Editing a nanobody against a TusA family sulfurtransferase

The target is a sulfurtransferase TusA family protein from Wenzhouxiangella.

Target sequence: MKTPPGSPANTDPEFDRQLDVRGQDCPVPALQARRCLDAMTAGQVLEVLATDPLAELDLQILCERLGHELLAARERAGELAIRIRVSGSRRAGAG

Starting nanobody, numbered sequentially along the chain: QVQLQESGGGLVQPGGSLRLSCAASGDISNIYYMGWYRQSPGKQRELVATIYSNGIIYHVYSVKGRFTISRENAKNAWYLQMNSLKPEDTGVYYCHAVTLSFDDSWGQGTQVTVSS

Structure prediction before any mutation:
Amino acid sequence: MKTPPGSPANTDPEFDRQLDVRGQDCPVPALQARRCLDAMTAGQVLEVLATDPLAELDLQILCERLGHELLAARERAGELAIRIRVSGSRRAGAG
Amino acid sequence: QVQLQESGGGLVQPGGSLRLSCAASGDISNIYYMGWYRQSPGKQRELVATIYSNGIIYHVYSVKGRFTISRENAKNAWYLQMNSLKPEDTGVYYCHAVTLSFDDSWGQGTQVTVSS
């Protein structure tokens, strides 16, 4: 169920799945995000909630390597919300 | 693919020391994290220590000051020096590697038993 487009009330851009890895130390947030992204359909958006400040760097590396698009990273009160759009073309280990 | 082989486990008295070794082969140029995990009887596998490709090292609180992770680049090997061993350190110790694409690989594990 989605908020109607064009509403200023949605300061939370759309996402299709949310992964909550707050309290987890690196590399766990990126490992779990990879598993989610691998199971998602191209064009879908994953939101990752994290507290380890290095999680954003790991997710940037992950996105660069796998061709996913890092759409946004927001920080509030020591918590990160990072949104990633899935690419459908590449998975690790695929020939 | 990265392949990992642990060695160096064994039986030791409380207060003793062991050095675990992890040898890596295969596509090792892309390793970003290497860590040691352990699994005690009846518990989930837990992180013990990590070393990052940039040289940053992390040890969990319960082993800080007693265990040291290190790397020998010439041999593509990582070590866990375990000193002042306690019975609660008993478990199977696994080497873990994570690549820059966040694929991971696990070794087969090596048993560490600390018993009086």

All structures and binding effects described here come from computation rather than measurement.

The first variant, Y33S+Y58S+F102S, ranked far lower than the starting nanobody, which remained the reference, the best design so far. The binder's Y33 had rested on target P27 and hydrogen-bonded to target D58, while its F102 lay against target A30, L31, D58, I61 and L62. Binder Y58 only grazed the target. With serines replacing all three rings, no reliable pose emerged. Lost nonpolar surface is a likely cause, though no single edit can be blamed.

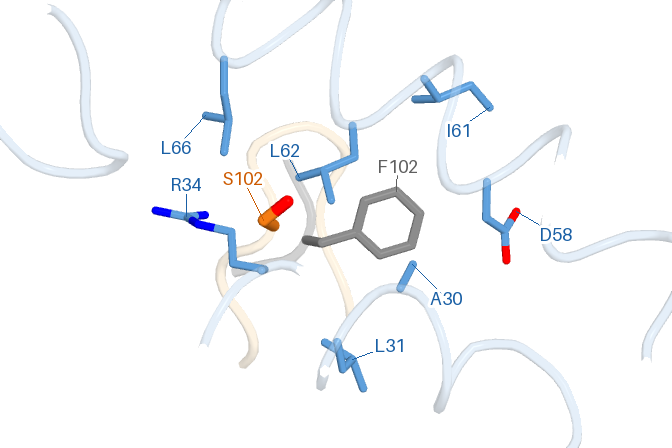
F102S laid onto the earlier pose near target A30, L31, I61 and L62, with the old side chain gray, the new one orange and target residues blue. Each close-up shows one of several predicted models, with close polar atoms joined by dashes; the text counts only contacts that most of the models share.

Y33K ranked higher and became the reference. In this CDR1 position, the lysine replaced the tyrosine's hydrogen bond to target D58 with a salt bridge, and lay against target C26 instead of P27. The pose shifted too. In CDR2, binder T50 reached target L54, and binder Y52 gained packing on target L57 and a hydrogen bond to D58, while binder V98 left target L31 and F102 left D58. Both the charge pairing and the new seating may have helped.

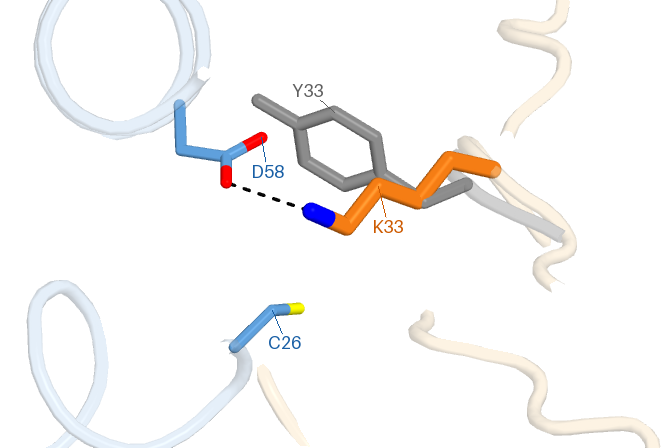
Y33K with target C26 and D58, the old binder laid onto the new pose.

Y52R+V98S was predicted to destabilize the complex severely. Binder Y52 had spread across target L54, L57, D58 and I61 and hydrogen-bonded to D58, whereas V98 only brushed target C26. The variant could not be placed with confidence. Arginine might pair with an aspartate, but it is probably a poor substitute for a ring on this largely nonpolar stretch of helix. The effect of V98S could not be separated out.

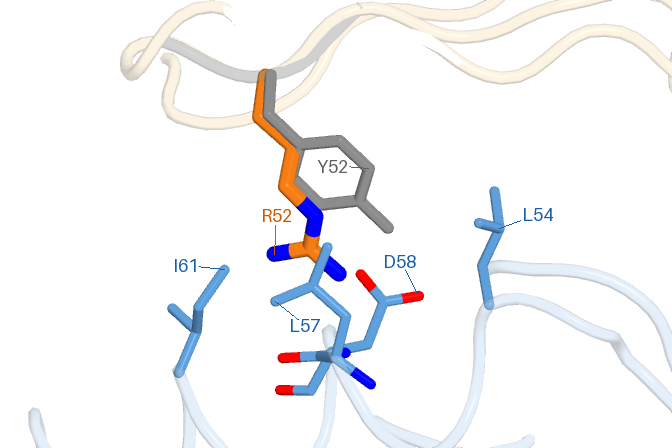
Y52R laid onto the earlier pose beside target L54, L57, D58 and I61.

With L100Y+D103E, the design ranked higher, and both CDR3 edits were carried forward. Binder L100 had leaned on target R65, and the tyrosine kept that contact while extending to target I61. Position 103 had no stable contact before or after, and binder Y52 slipped off target L54. A broad ring suits both an isoleucine and the long stem of an arginine, so L100Y is the more visible explanation, but it was never tested alone.

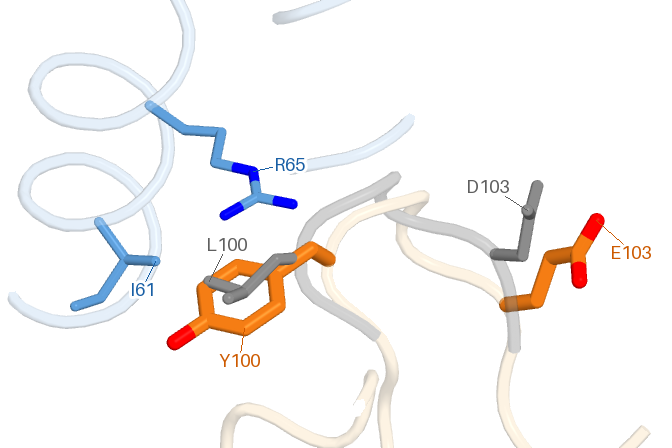
L100Y+D103E with target I61 and R65.

T50S+Y52E+H96P ranked far below the new reference. Binder T50 had touched target L54, H96 had touched target C26, and Y52 had covered target L57 and I61 while hydrogen-bonding to D58. No trustworthy pose was found for the variant. Glutamate at 52 would bring a negative charge close to target D58, and proline could distort the backbone leading into CDR3. Either might have been enough.

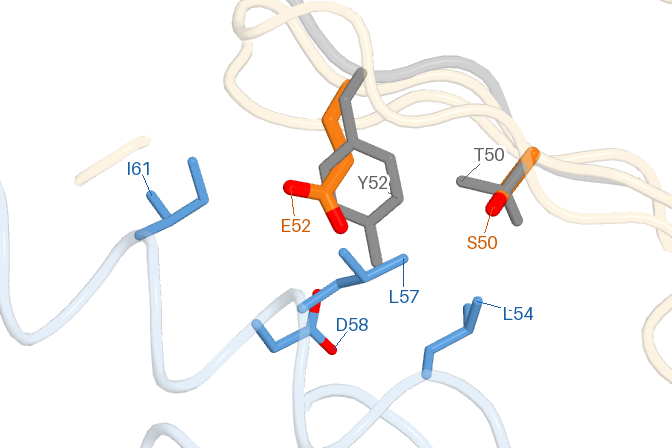
Y52E and T50S laid onto the earlier pose near target L54, L57, D58 and I61.

Y58N was predicted to destabilize the complex. The binder's Y58, in CDR2, had packed against target L54. Asparagine still reached that leucine, but the binder's framework residue L47 lost its own contact with it. A small polar amide probably covers a leucine less well than an aromatic ring does.

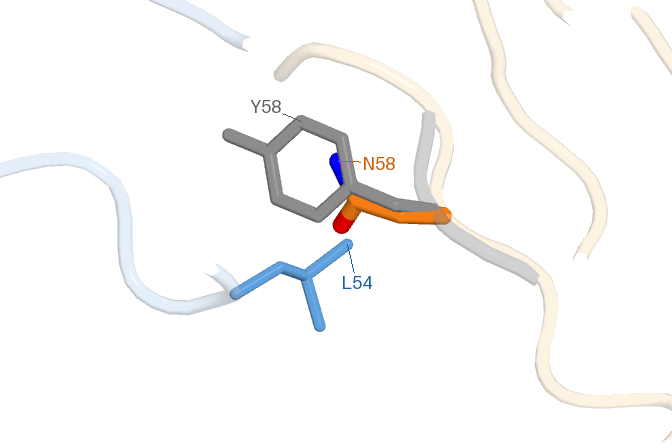
Y58N beside target L54, the old binder laid onto the new pose.

S101Y left the ranking about the same and was not kept. Binder S101 had made a backbone hydrogen bond to target R34. With tyrosine there, the bond disappeared and the residue only skimmed target R34 and R65. In this setting the bond seemed dispensable, and the larger side chain found little to rest on.

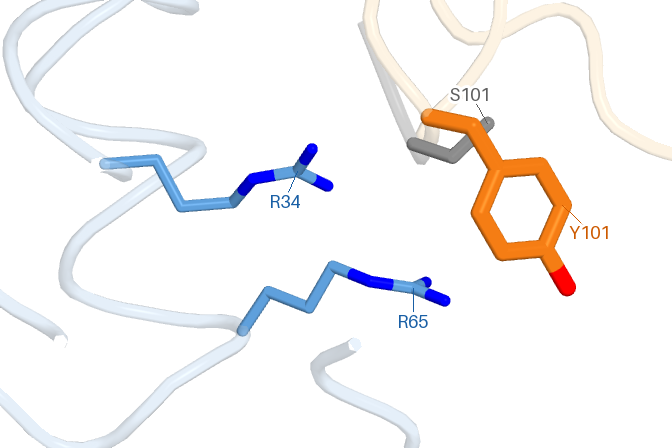
S101Y with target R34 and R65.

S101D also ranked level with the reference, which stayed in place. The backbone hydrogen bond to target R34 survived, but the aspartate formed no salt bridge with that arginine. Elsewhere, binder L47 lost target L54 and binder F102 lost R34. Simply putting an acid near a positive charge brought no predicted benefit.

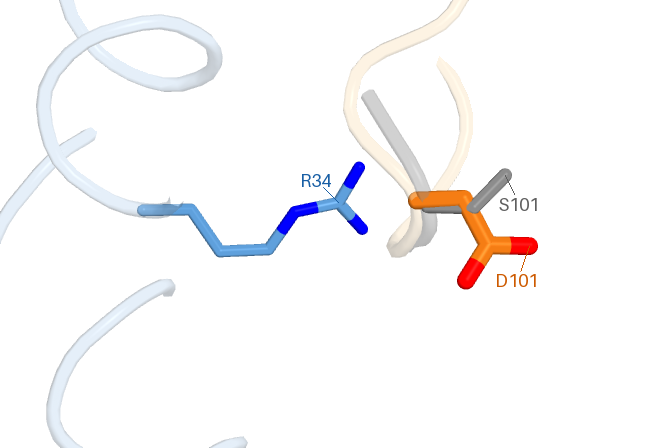
S101D beside target R34.

For K33R+Y52F+F102K, the prediction was a strongly destabilized complex. Binder K33 had held the salt bridge to target D58, Y52 had hydrogen-bonded to the same residue, and F102 had sat among target A30, L31, R34 and L62. The variant had no dependable pose. Arginine kept the charge at 33, but phenylalanine removed the hydroxyl at 52, and lysine at 102 would put a positive charge into a mostly nonpolar site beside R34. That last change looks the harshest, although the blame remains shared.

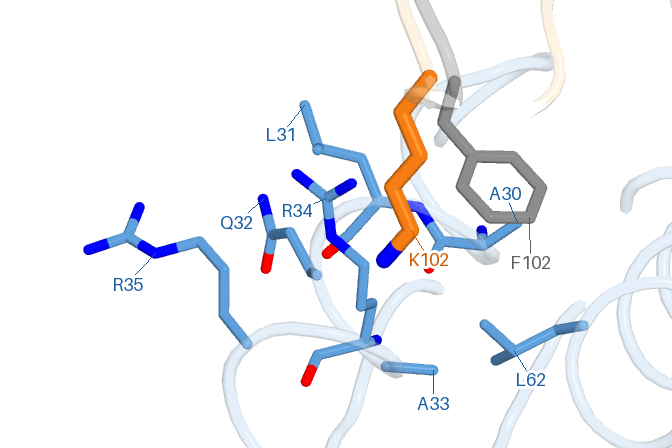
F102K laid onto the earlier pose among target A30, L31, R34 and L62.

F102N on its own ranked lower. The asparagine stayed against target L31 and made a hydrogen bond to R34, but gave up the phenylalanine's packing on A30, R34 and L62. Binder Y32 also lost its hydrogen bond to target D58. The new polar contact apparently could not repay the loss of a ring that spanned two helical stretches of the target.

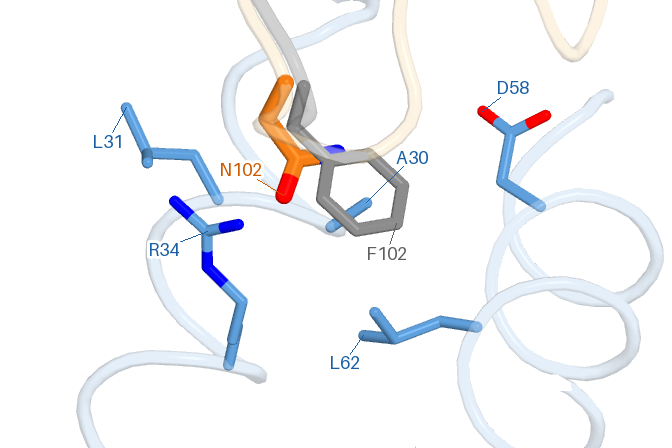
F102N with target A30, L31, R34 and L62.

Y58E ranked much lower than the reference. Where the binder's tyrosine had covered target L54, the glutamate lay against target L57 instead. A charged group is costly to shield from water with only leucines for company. Together with Y58N, this suggested that the position needs a large, mostly nonpolar side chain.

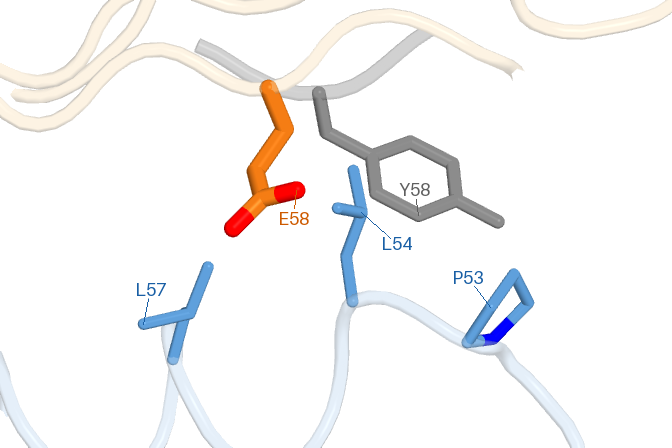
Y58E near target P53, L54 and L57.

Y32R+D104E was predicted to be heavily destabilizing. Binder Y32 had packed on target D58 and I61 and hydrogen-bonded to D58, while binder D104 had rested on target P27. The variant's position on the target was left uncertain. Arginine at 32 would remove a ring from I61 and add a positive charge right next to binder K33. That is more drastic than lengthening an acid, though this pair could not distinguish the two effects.

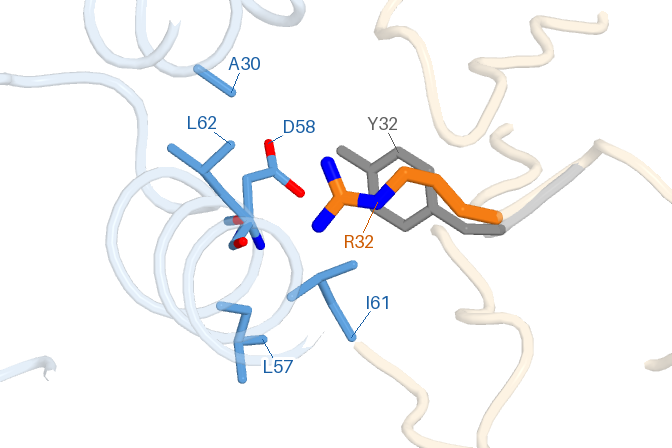
Y32R laid onto the earlier pose near target L57, D58 and I61.

S53V+T99N+D104E ranked higher, and all three edits entered the reference. Binder positions 53 and 99 had no lasting target contact before or after, and E104 rested on target P27 as the aspartate had. Binder F102 gained P27 and let go of target L62, while binder Y32 lost its hydrogen bond to target D58. These contacts do not clearly explain the gain. D104E was tolerated here, however, which points toward Y32R as the trouble in the previous variant.

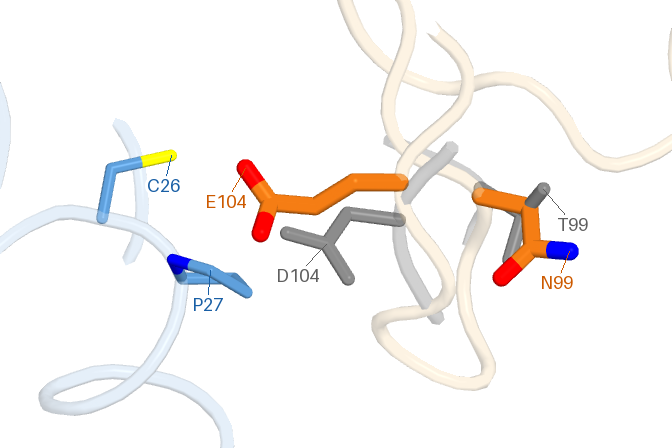
D104E and T99N with target C26 and P27.

Tried on this reference, S101Y ranked lower. Neither serine nor tyrosine at binder position 101 held a consistent contact, and binder F102 regained target L62, so the contacts offer no clear reason for the drop. The same edit had been neutral earlier, a reminder that an outcome can depend on the rest of the design.

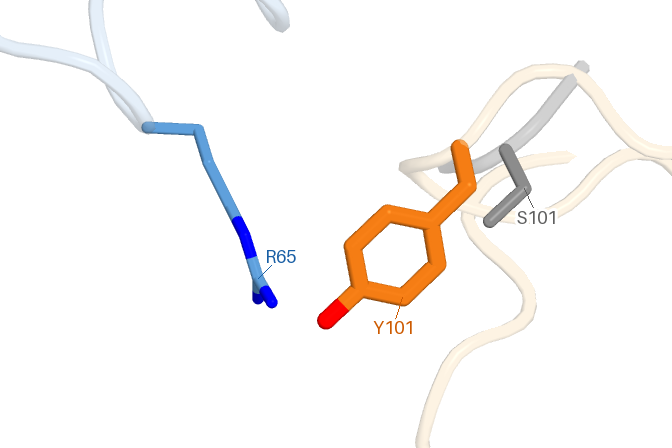
S101Y near target R65.

T50P+V98F+F102L fell far down the ranking despite keeping a similar set of contacts. Binder P50 still met target L54, and F98 packed on target P27, which valine had only grazed. Binder L102 retained target A30, L31 and R34 but lost P27. The smaller leucine may have filled the site less well, or proline may have strained the strand at the start of CDR2. The contacts alone do not account for so large a fall.

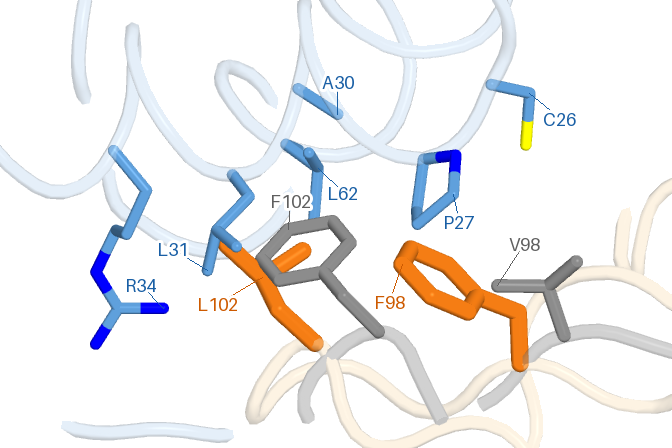
F102L and V98F with target P27, A30, L31 and R34.

T50Q+V98I+F102N was predicted to destabilize the complex sharply. Binder T50 had sat against target L54, V98 lightly beside target C26 and P27, and F102 against target P27, A30, L31 and R34. No convincing pose remained. F102N had already been unfavorable alone, and a longer polar side chain beside L54 may have added to the damage.

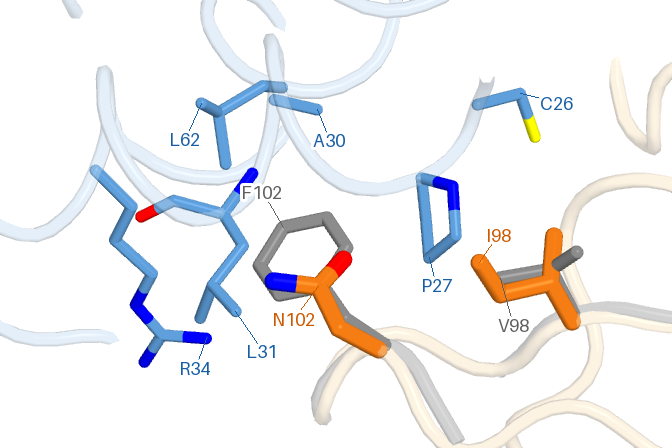
F102N and V98I laid onto the earlier pose near target C26, P27, A30, L31 and R34.

N30S+Y58N ranked far lower. Binder position 30 lost a faint contact with target R65. The binder's Y58 had by now been covering both target L54 and L57, and asparagine kept only L54. Binder Y32 recovered its hydrogen bond to target D58, without rescuing the variant. The result agreed with Y58N alone, though the larger drop could reflect either N30S or the changed reference.

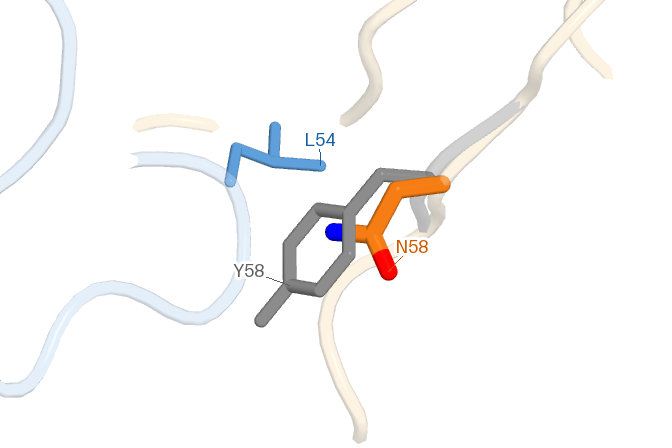
Y58N beside target L54, the old binder laid onto the new pose.

I56L+E104A was predicted to leave the complex much less stable. Binder I56 had packed on target L57, but leucine made only glancing contact with L57 and Q60. Alanine at 104 no longer reached target P27. Both edits loosened the fit, one through a change in branching and the other through shortening, and their shares of the loss are unknown.

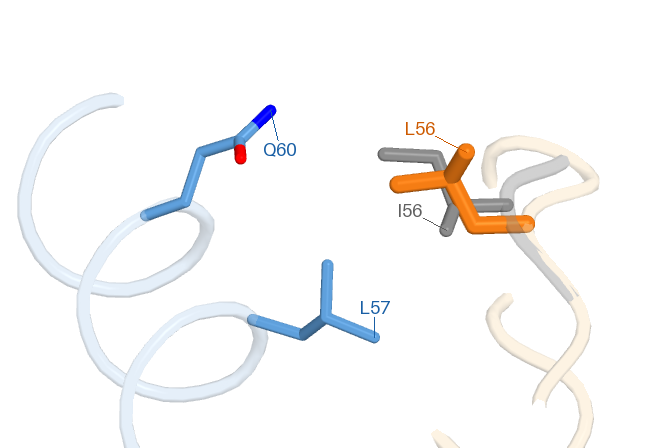
I56L with target L57 and Q60.

The best design overall carried Y33K+S53V+T99N+L100Y+D103E+D104E. It ranked far higher than the starting nanobody, and its modelled interface was moderately confident.

Final sequence: QVQLQESGGGLVQPGGSLRLSCAASGDISNIYKMGWYRQSPGKQRELVATIYVNGIIYHVYSVKGRFTISRENAKNAWYLQMNSLKPEDTGVYYCHAVNYSFEESWGQGTQVTVSS

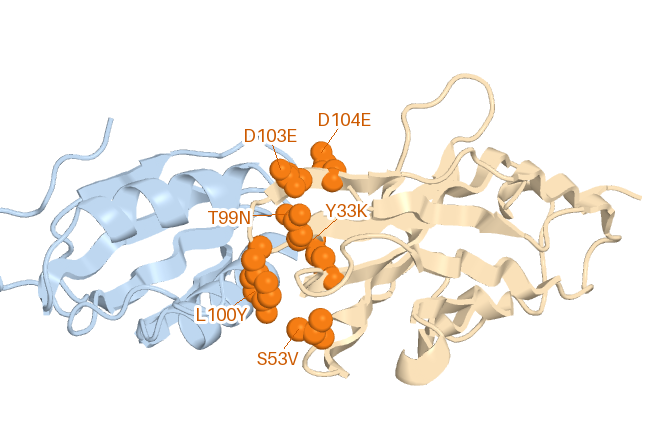
The final complex, with the target pale blue, the binder pale orange and side chains that differ from the start shown as orange spheres.

The predictions favor a binder that meets target D58 with a positive charge and covers the nonpolar helical surface around it. Lysine at binder position 33 supplied the salt bridge and was the only edit to improve the ranking alone. Binder Y52 added a hydrogen bond to D58 while covering target L57 and I61. Binder Y32, N54 and Y100 also lay on I61, with Y100 reaching target R65 and making a backbone hydrogen bond to R34. Target L54 and L57 appear to want close packing, provided by binder Y58 with L47, T50 and I56. On the other side, the predictions favor phenylalanine at binder 102 against target P27, A30, L31 and R34, with binder E104 also reaching P27.

The clearest things to avoid are asparagine or glutamate at binder 58 and asparagine at 102, each unfavorable alone. Replacing Y32 or Y52, or shortening E104, also went badly, though only in combination with other edits. Neither tyrosine nor aspartate helped at 101. Above all, the predictions favor keeping the aromatic rings on the target's nonpolar patches and placing a charge where it can form a salt bridge.